Designing a minibinder against UPF0235 protein KGY41_05715

The starting design is a 79-residue helical minibinder whose third helix lies against the Desulfovermiculus UPF0235 protein KGY41_05715, with support from its second helix and the connecting loop. All structures and outcomes here come from computation, and none has been measured.

Target: MYKADQCIQPQSQGCQIRIWVQPGAKKTELAGLYQGCIKVRLKAPPVDNKANRELVAFLAHTLGLKPRHIRLTSGQNSRKKIFHIQMDAQPDVSSLRRALCP

Starting design: SEEERAERRLARAIARVIGAAKSGRATPADVRRAMRAYEEHMAEMRRRGEPMKYMSIEMYSALGQMLRRLEEEERRRRQ

Computed backbone of the complex, before any changes:
Amino acid sequence: MYKADQCIQPQSQGCQIRIWVQPGAKKTELAGLYQGCIKVRLKAPPVDNKANRELVAFLAHTLGLKPRHIRLTSGQNSRKKIFHIQMDAQPDVSSLRRALCP
Amino acid sequence: SEEERAERRLARAIARVIGAAKSGRATPADVRRAMRAYEEHMAEMRRRGEPMKYMSIEMYSALGQMLRRLEEEERRRRQ
Repeated sequence: MYKADQCIQPQSQGCQIRIWVQPGAKKTELAGLYQGCIKVRLKAPPVDNKANRELVAFLAHTLGLKPRHIRLTSGQNSRKKIFHIQMDAQPDVSSLRRALCP
Repeated sequence: SEEERAERRLARAIARVIGAAKSGRATPADVRRAMRAYEEHMAEMRRRGEPMKYMSIEMYSALGQMLRRLEEEERRRRQ
């Protein structure tokens, strides 16, 4: 079951985020919400390591975090991807929502 | 660079608000102001396609949590 506000699920040491990838873009960028996921336009096709590396770098850049703190946990070859974002404590979801869905 | 120096100054200003909030010397208005400053800087960096080097989502999340605590304390005082 999926709730509209569940694209970010807080955990004790970070959060889990759900991403919907729109491939073939001229520029990698945040694009709002889509089907309960944070939508990201991505230059690379949503295949394998290249797209996943680009997305990790983009998320790290966007959040001011190091890439090692961002780990793909599901959807390696899928448009729907799930990431774990490592943080020292459980984050404020409203703050993350504002950063990821401007 | 001037951009890095400006970001570092802003990061220090926000850190001072976080410290003040932890010691009970910040108001909700102080924290909201710091959150807006972070949001404006983040939006500017997105427009330029540039990373934030001296600020992270962890700082912004901390401000959000502090604001919730201060607002809850304010509500309790009214009861």

Binder I57 sits among target L63, L65, M87 and L96, while binder E58, S61, Q65 and R68 follow the target loop from M87 to D92. Each mutant is made from the reference, the best design so far, and compared with it. Mutations always name binder residues.

1. What does E50P/M52Q do? Both lie in the loop, where E50 has no lasting contact and M52 grazes target residues 61 to 64. Prediction: The pair is neutral. Q52 gains a backbone hydrogen bond to target H61, and binder Y54 meets target H61 and T62. Binder M42 and P51 lose their packing, which may cancel the gains.

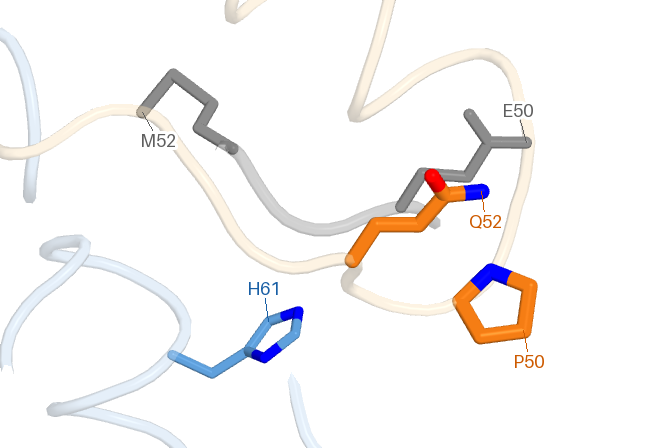
E50P/M52Q near target H61, with the old binder overlaid on the new pose, old side chains gray, new ones orange and target residues blue. In every panel, a dashed line is a polar contact in that particular model; some don't hold up in repeat predictions, and the text doesn't count them.

2. In helix 2, R46 hydrogen-bonds to the backbone of target A99. How does R46M fare? Prediction: It is strongly deleterious, and no reliable pose emerges. Methionine's side chain cannot donate a hydrogen bond, which may explain the loss.

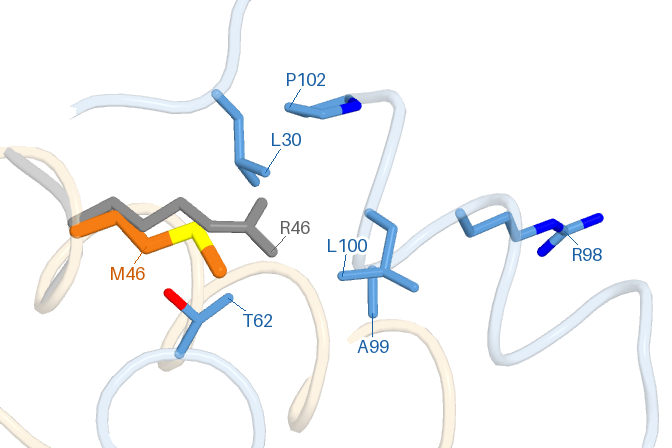
R46M overlaid on the reference pose, near target R98, A99 and P102.

3. I57, in helix 3, packs against target L63, L65, M87 and L96 and shares a backbone hydrogen bond with L63. What follows from I57T? Prediction: Binding is expected to be far weaker, with no dependable pose. Threonine is probably too small and polar for this hydrophobic patch.

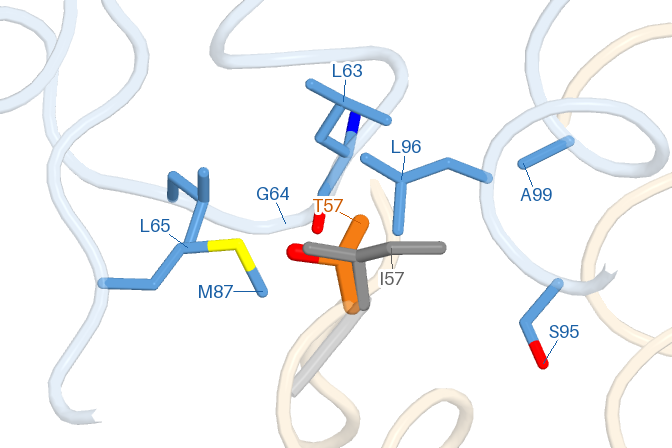
I57T overlaid on the reference pose, among target L63, L65, M87 and L96.

4. How does I57W fare against those same leucines and methionine? Prediction: It is strongly deleterious, leaving the placement uncertain. Tryptophan is hydrophobic but much bulkier, so the site seems to select for shape too.

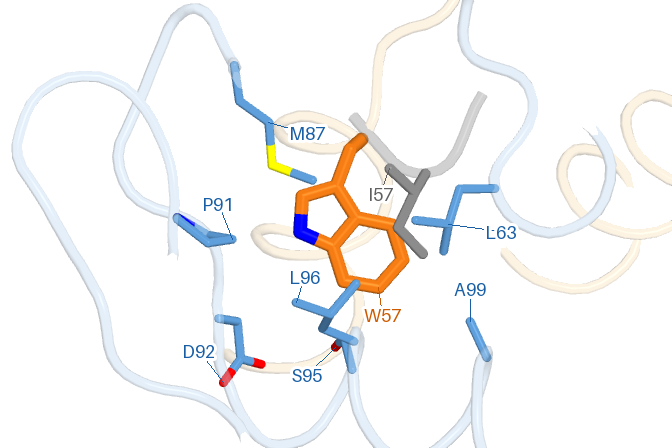
I57W near target L63, M87 and L96.

5. E58, in helix 3, touches target L65 and M87 and hydrogen-bonds to the backbone of D88, close to that residue's negative charge. What does E58N do? Prediction: It is strongly beneficial and becomes the reference. N58 keeps the hydrogen bond and packs against target M87 and D88. A shorter side chain may fit better, and removing the charge could also help.

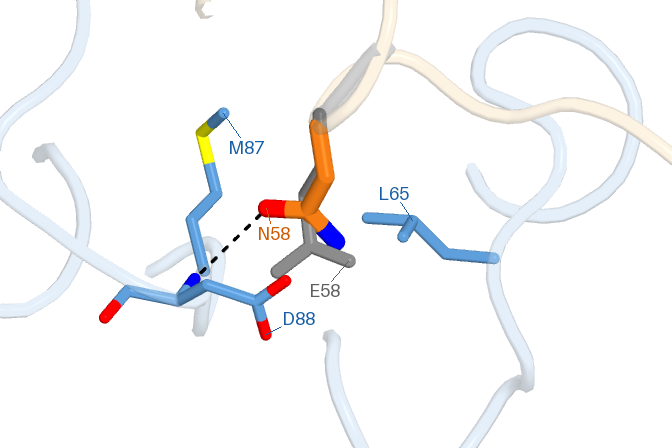
E58N beside target L65, M87 and D88.

6. E39, in helix 2, brushes target R98, and R68, in helix 3, forms a salt bridge with target D92. What about E39M/R68K? Prediction: The pair is deleterious. M39 packs against R98 and K68 keeps the bridge, but binder Q65 loses its packing on D92. Removing an acid near R98 might cost something, though neither mutation is tested alone.

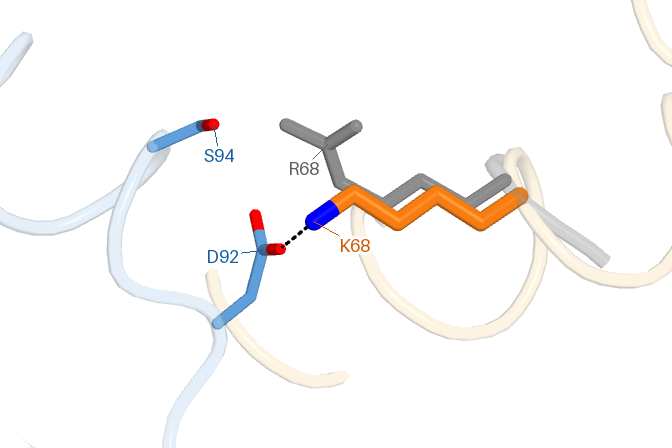
R68K near target D92 and S94.

7. S56, in the loop, rests against target G64. What is the effect of S56M? Prediction: The mutant is expected to bind far more weakly and has no credible pose. Such a close approach to a glycine probably leaves little room for a long side chain.

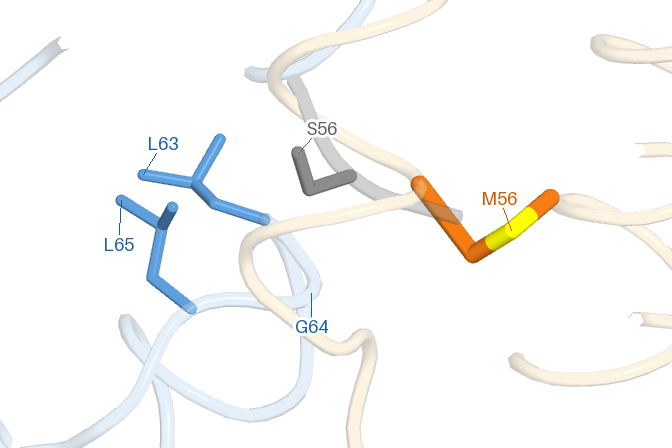
S56M overlaid on the reference pose, beside target L63, G64 and L65.

8. M52 now contacts target G64, while N58 packs against target M87 and D88 and bonds to the D88 backbone. How does M52V/N58L compare? Prediction: It is strongly deleterious, without a reliable pose. Leucine cannot supply asparagine's hydrogen bond, a plausible cause, although valine may contribute.

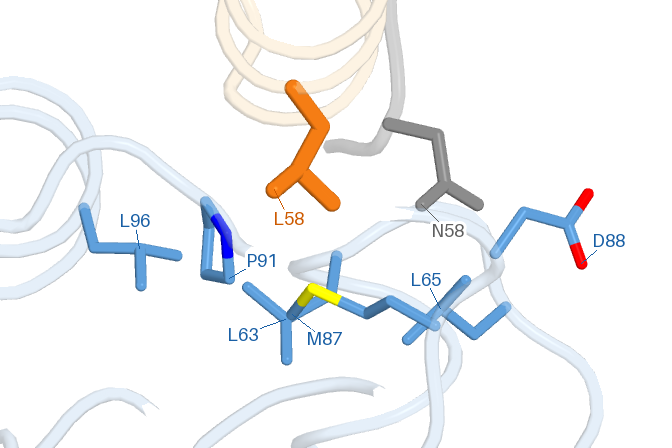
N58L near target L65, M87 and D88.

9. P51, in the loop, leans on target H61. What does P51Q change? Prediction: The effect is neutral, so the reference stays. Q51 keeps the packing and adds a backbone hydrogen bond to H61, suggesting that proline is not essential here.

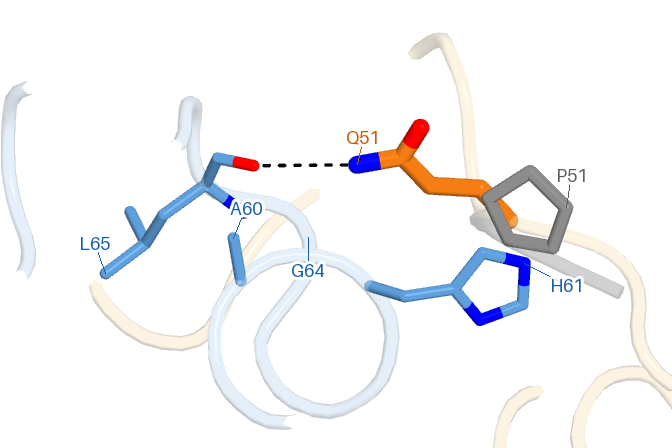
P51Q near target H61 and G64.

10. P51 touches target H61, and Q65, in helix 3, bonds to the backbone of target Q90 and packs against D92. What happens with P51D/Q65N? Prediction: Much weaker binding is expected. D51 touches and hydrogen-bonds to H61, N65 keeps glutamine's contacts, and binder R46 loses its packing on target P102. These modest shifts do not readily explain so large a drop.

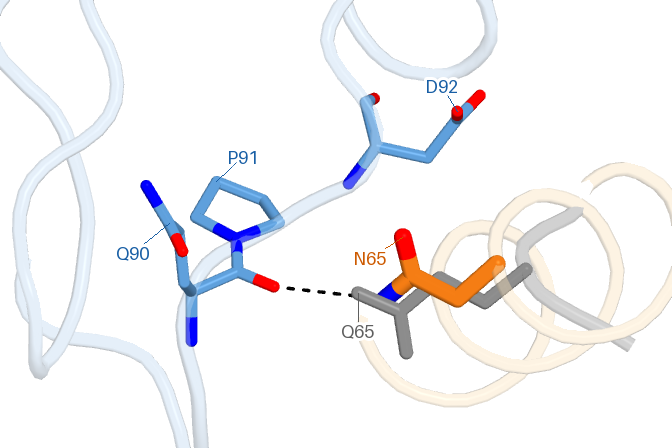
Q65N beside target Q90, P91 and D92.

11. M42, in helix 2, packs against target A99, P51 meets target H61, and binder G64, in helix 3, skims target D92 and S95. How does M42Y/P51H/G64E fare? Prediction: The combination is strongly deleterious and yields no trustworthy pose. Added bulk or an acid near D92 could be responsible, but the effects cannot be separated.

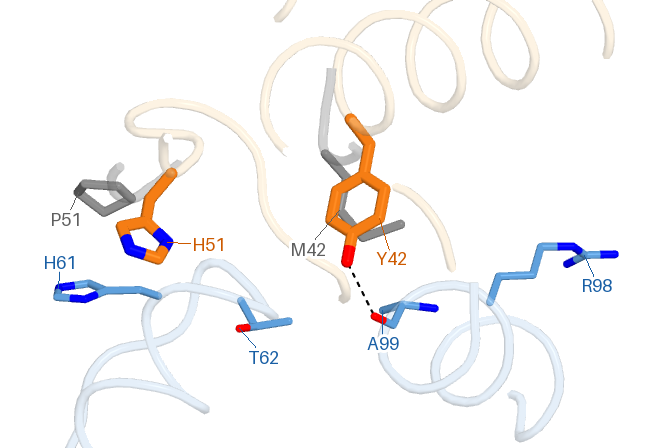
M42Y and P51H near target H61, T62, R98 and A99.

12. P51 contacts target H61, while S61 and Q65, in helix 3, bond to the backbone of target D92 and Q90, respectively. What does P51S/S61V/Q65F do? Prediction: It is strongly deleterious. S51 still touches H61 and V61 packs against target A89 and P91, but F65 finds no stable partner. Losing the hydrogen bonds to D92 and Q90 likely outweighs new contacts made by binder R46 and Y60.

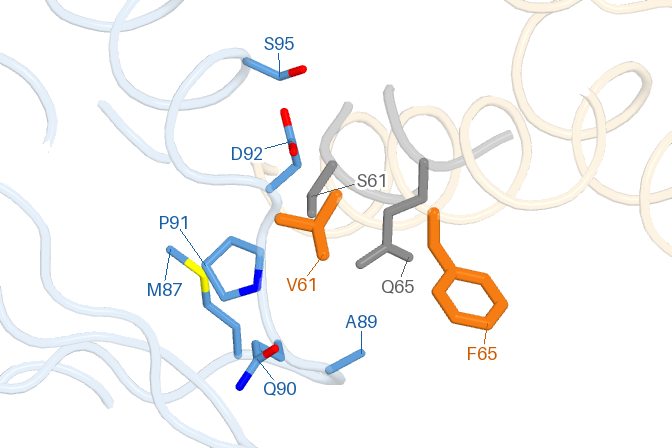
S61V and Q65F along target A89, Q90, P91 and D92.

13. S56 meets target G64, Y60 in helix 3 lies on target S95, and Q65 engages target Q90 and D92. What about S56R/Y60E/Q65R? Prediction: Binding is modelled as far weaker, with no convincing pose. Crowding by arginine at 56 would fit the S56M result, though any of these new charges could matter.

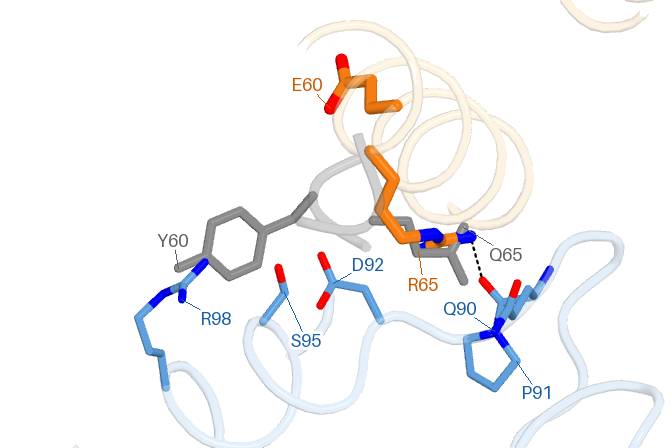
Y60E and Q65R near target Q90, D92, S95 and R98.

14. Y60 packs against target S95, and R68 pairs with target D92. How does Y60Q/R68H compare? Prediction: It is neutral and is not carried forward. Q60 keeps the packing and makes a backbone hydrogen bond to S95, which binder I57 now touches too, while H68 has no persistent contact. The salt bridge is either dispensable or offset by these gains.

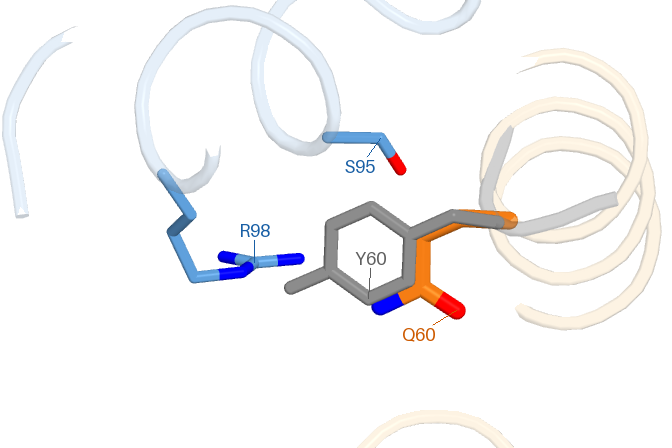
Y60Q beside target S95 and R98.

15. N58 lies against target M87 and D88 and bonds to the D88 backbone. What is the effect of N58T? Prediction: It is deleterious. T58 only brushes target L65 and M87, and the hydrogen bond is gone. Threonine's hydroxyl probably cannot reach as far as asparagine's amide.

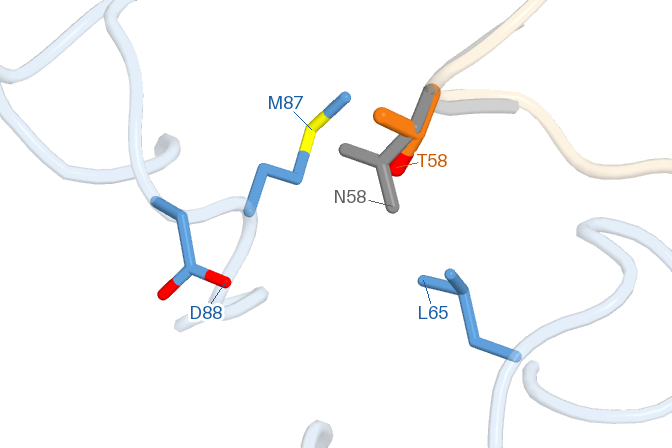
N58T near target L65, M87 and D88.

16. M52 contacts target G64, and Q65 engages target Q90 and D92. How does M52L/Q65N fare? Prediction: The mutant is expected to bind more tightly and becomes the reference. L52 lightly touches target residues 61 to 64 and N65 preserves glutamine's contacts, so the gain has no obvious structural cause. Since N65 is accommodated here, P51D looks the likelier problem in mutant 10.

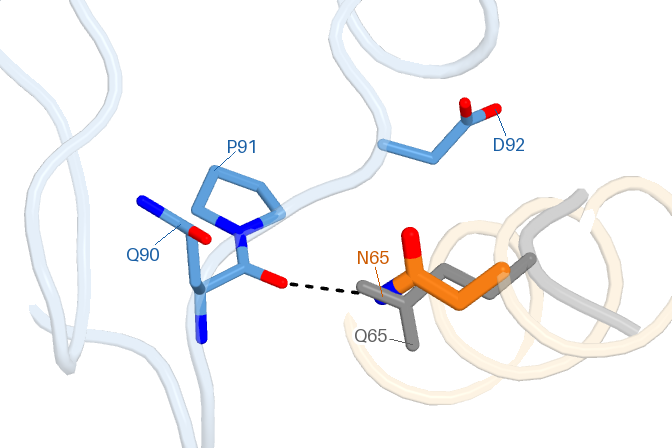
Q65N next to target Q90, P91 and D92.

17. I57 still packs among target L63, L65, M87 and L96. What does I57R do? Prediction: It is strongly deleterious, and the pose becomes unreliable. Burying a long, charged side chain there is probably costly.

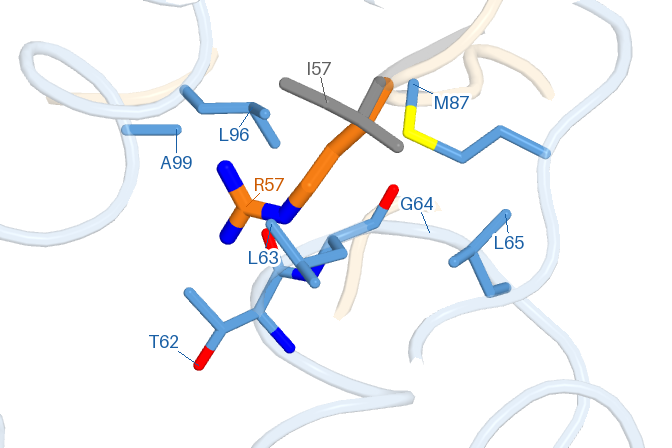
I57R overlaid on the reference pose, among target L63, L65, M87 and L96.

18. In the loop, Y54 has no regular partner and M55 grazes target G64, while N58 holds target M87 and D88. What follows from Y54H/M55I/N58D? Prediction: The set is beneficial and becomes the reference. H54 stays free, and I55 skims target L63 and G64. D58 packs against target M87, D88 and A89, with hydrogen bonds to the backbone of the latter pair. Binder I57 and S61 gain packing, while Y60 loses a hydrogen bond to target R98 and N65 loses packing on target D92. No mutation earns sole credit, but an acid near D88 is tolerated, hinting that E58's drawback was more length than charge.

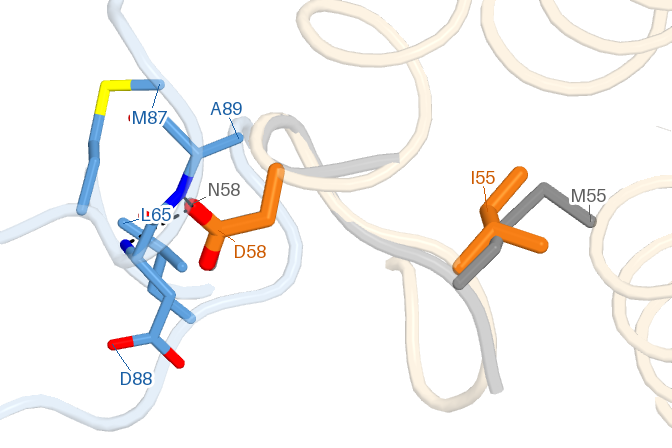
M55I and N58D near target L65, M87, D88 and A89.

19. S61 touches target D92 and hydrogen-bonds to its backbone. What does S61V do alone? Prediction: Far weaker binding is expected, with no secure pose. As in mutant 12, valine removes the hydroxyl and adds bulk, probably spoiling a close polar fit.

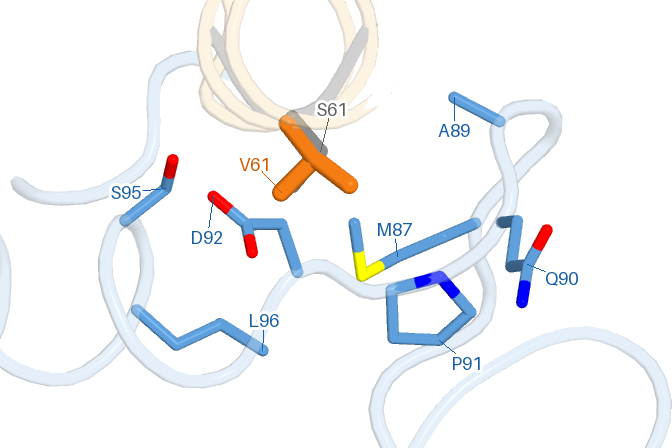
S61V overlaid on the reference pose, near target P91, D92 and S95.

The best design is mutant 18, which differs from the start by M52L/Y54H/M55I/E58D/Q65N. It is predicted to bind much more tightly than the starting design, and its interface is modelled with confidence.

Final design: SEEERAERRLARAIARVIGAAKSGRATPADVRRAMRAYEEHMAEMRRRGEPLKHISIDMYSALGNMLRRLEEEERRRRQ

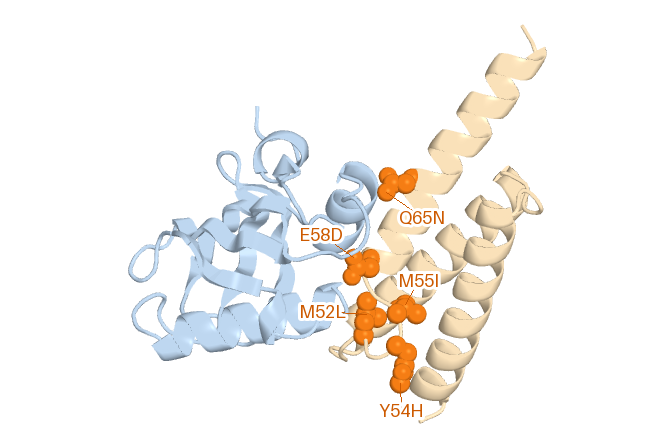
The final complex, with the target pale blue, the binder pale orange and side chains that differ from the start as orange spheres.

For this target, the predictions favor isoleucine at binder position 57, filling the patch formed by target L63, L65, M87 and L96. Around it they favor compact polar side chains that bond to the target's loop backbone: aspartate or asparagine at 58 for D88, serine at 61 for D92, and asparagine or glutamine at 65 for Q90. They also favor keeping a small serine at 56 against target G64, and arginine at 46 near target A99 and P102. Binder positions 51, 60 and 68 appear more accommodating, though only some replacements are neutral.

The predictions disfavor polar, charged or oversized residues at 57, long side chains at 56, methionine at 46, threonine at 58, and hydrophobic replacements that sacrifice hydrogen bonds to the target's loop.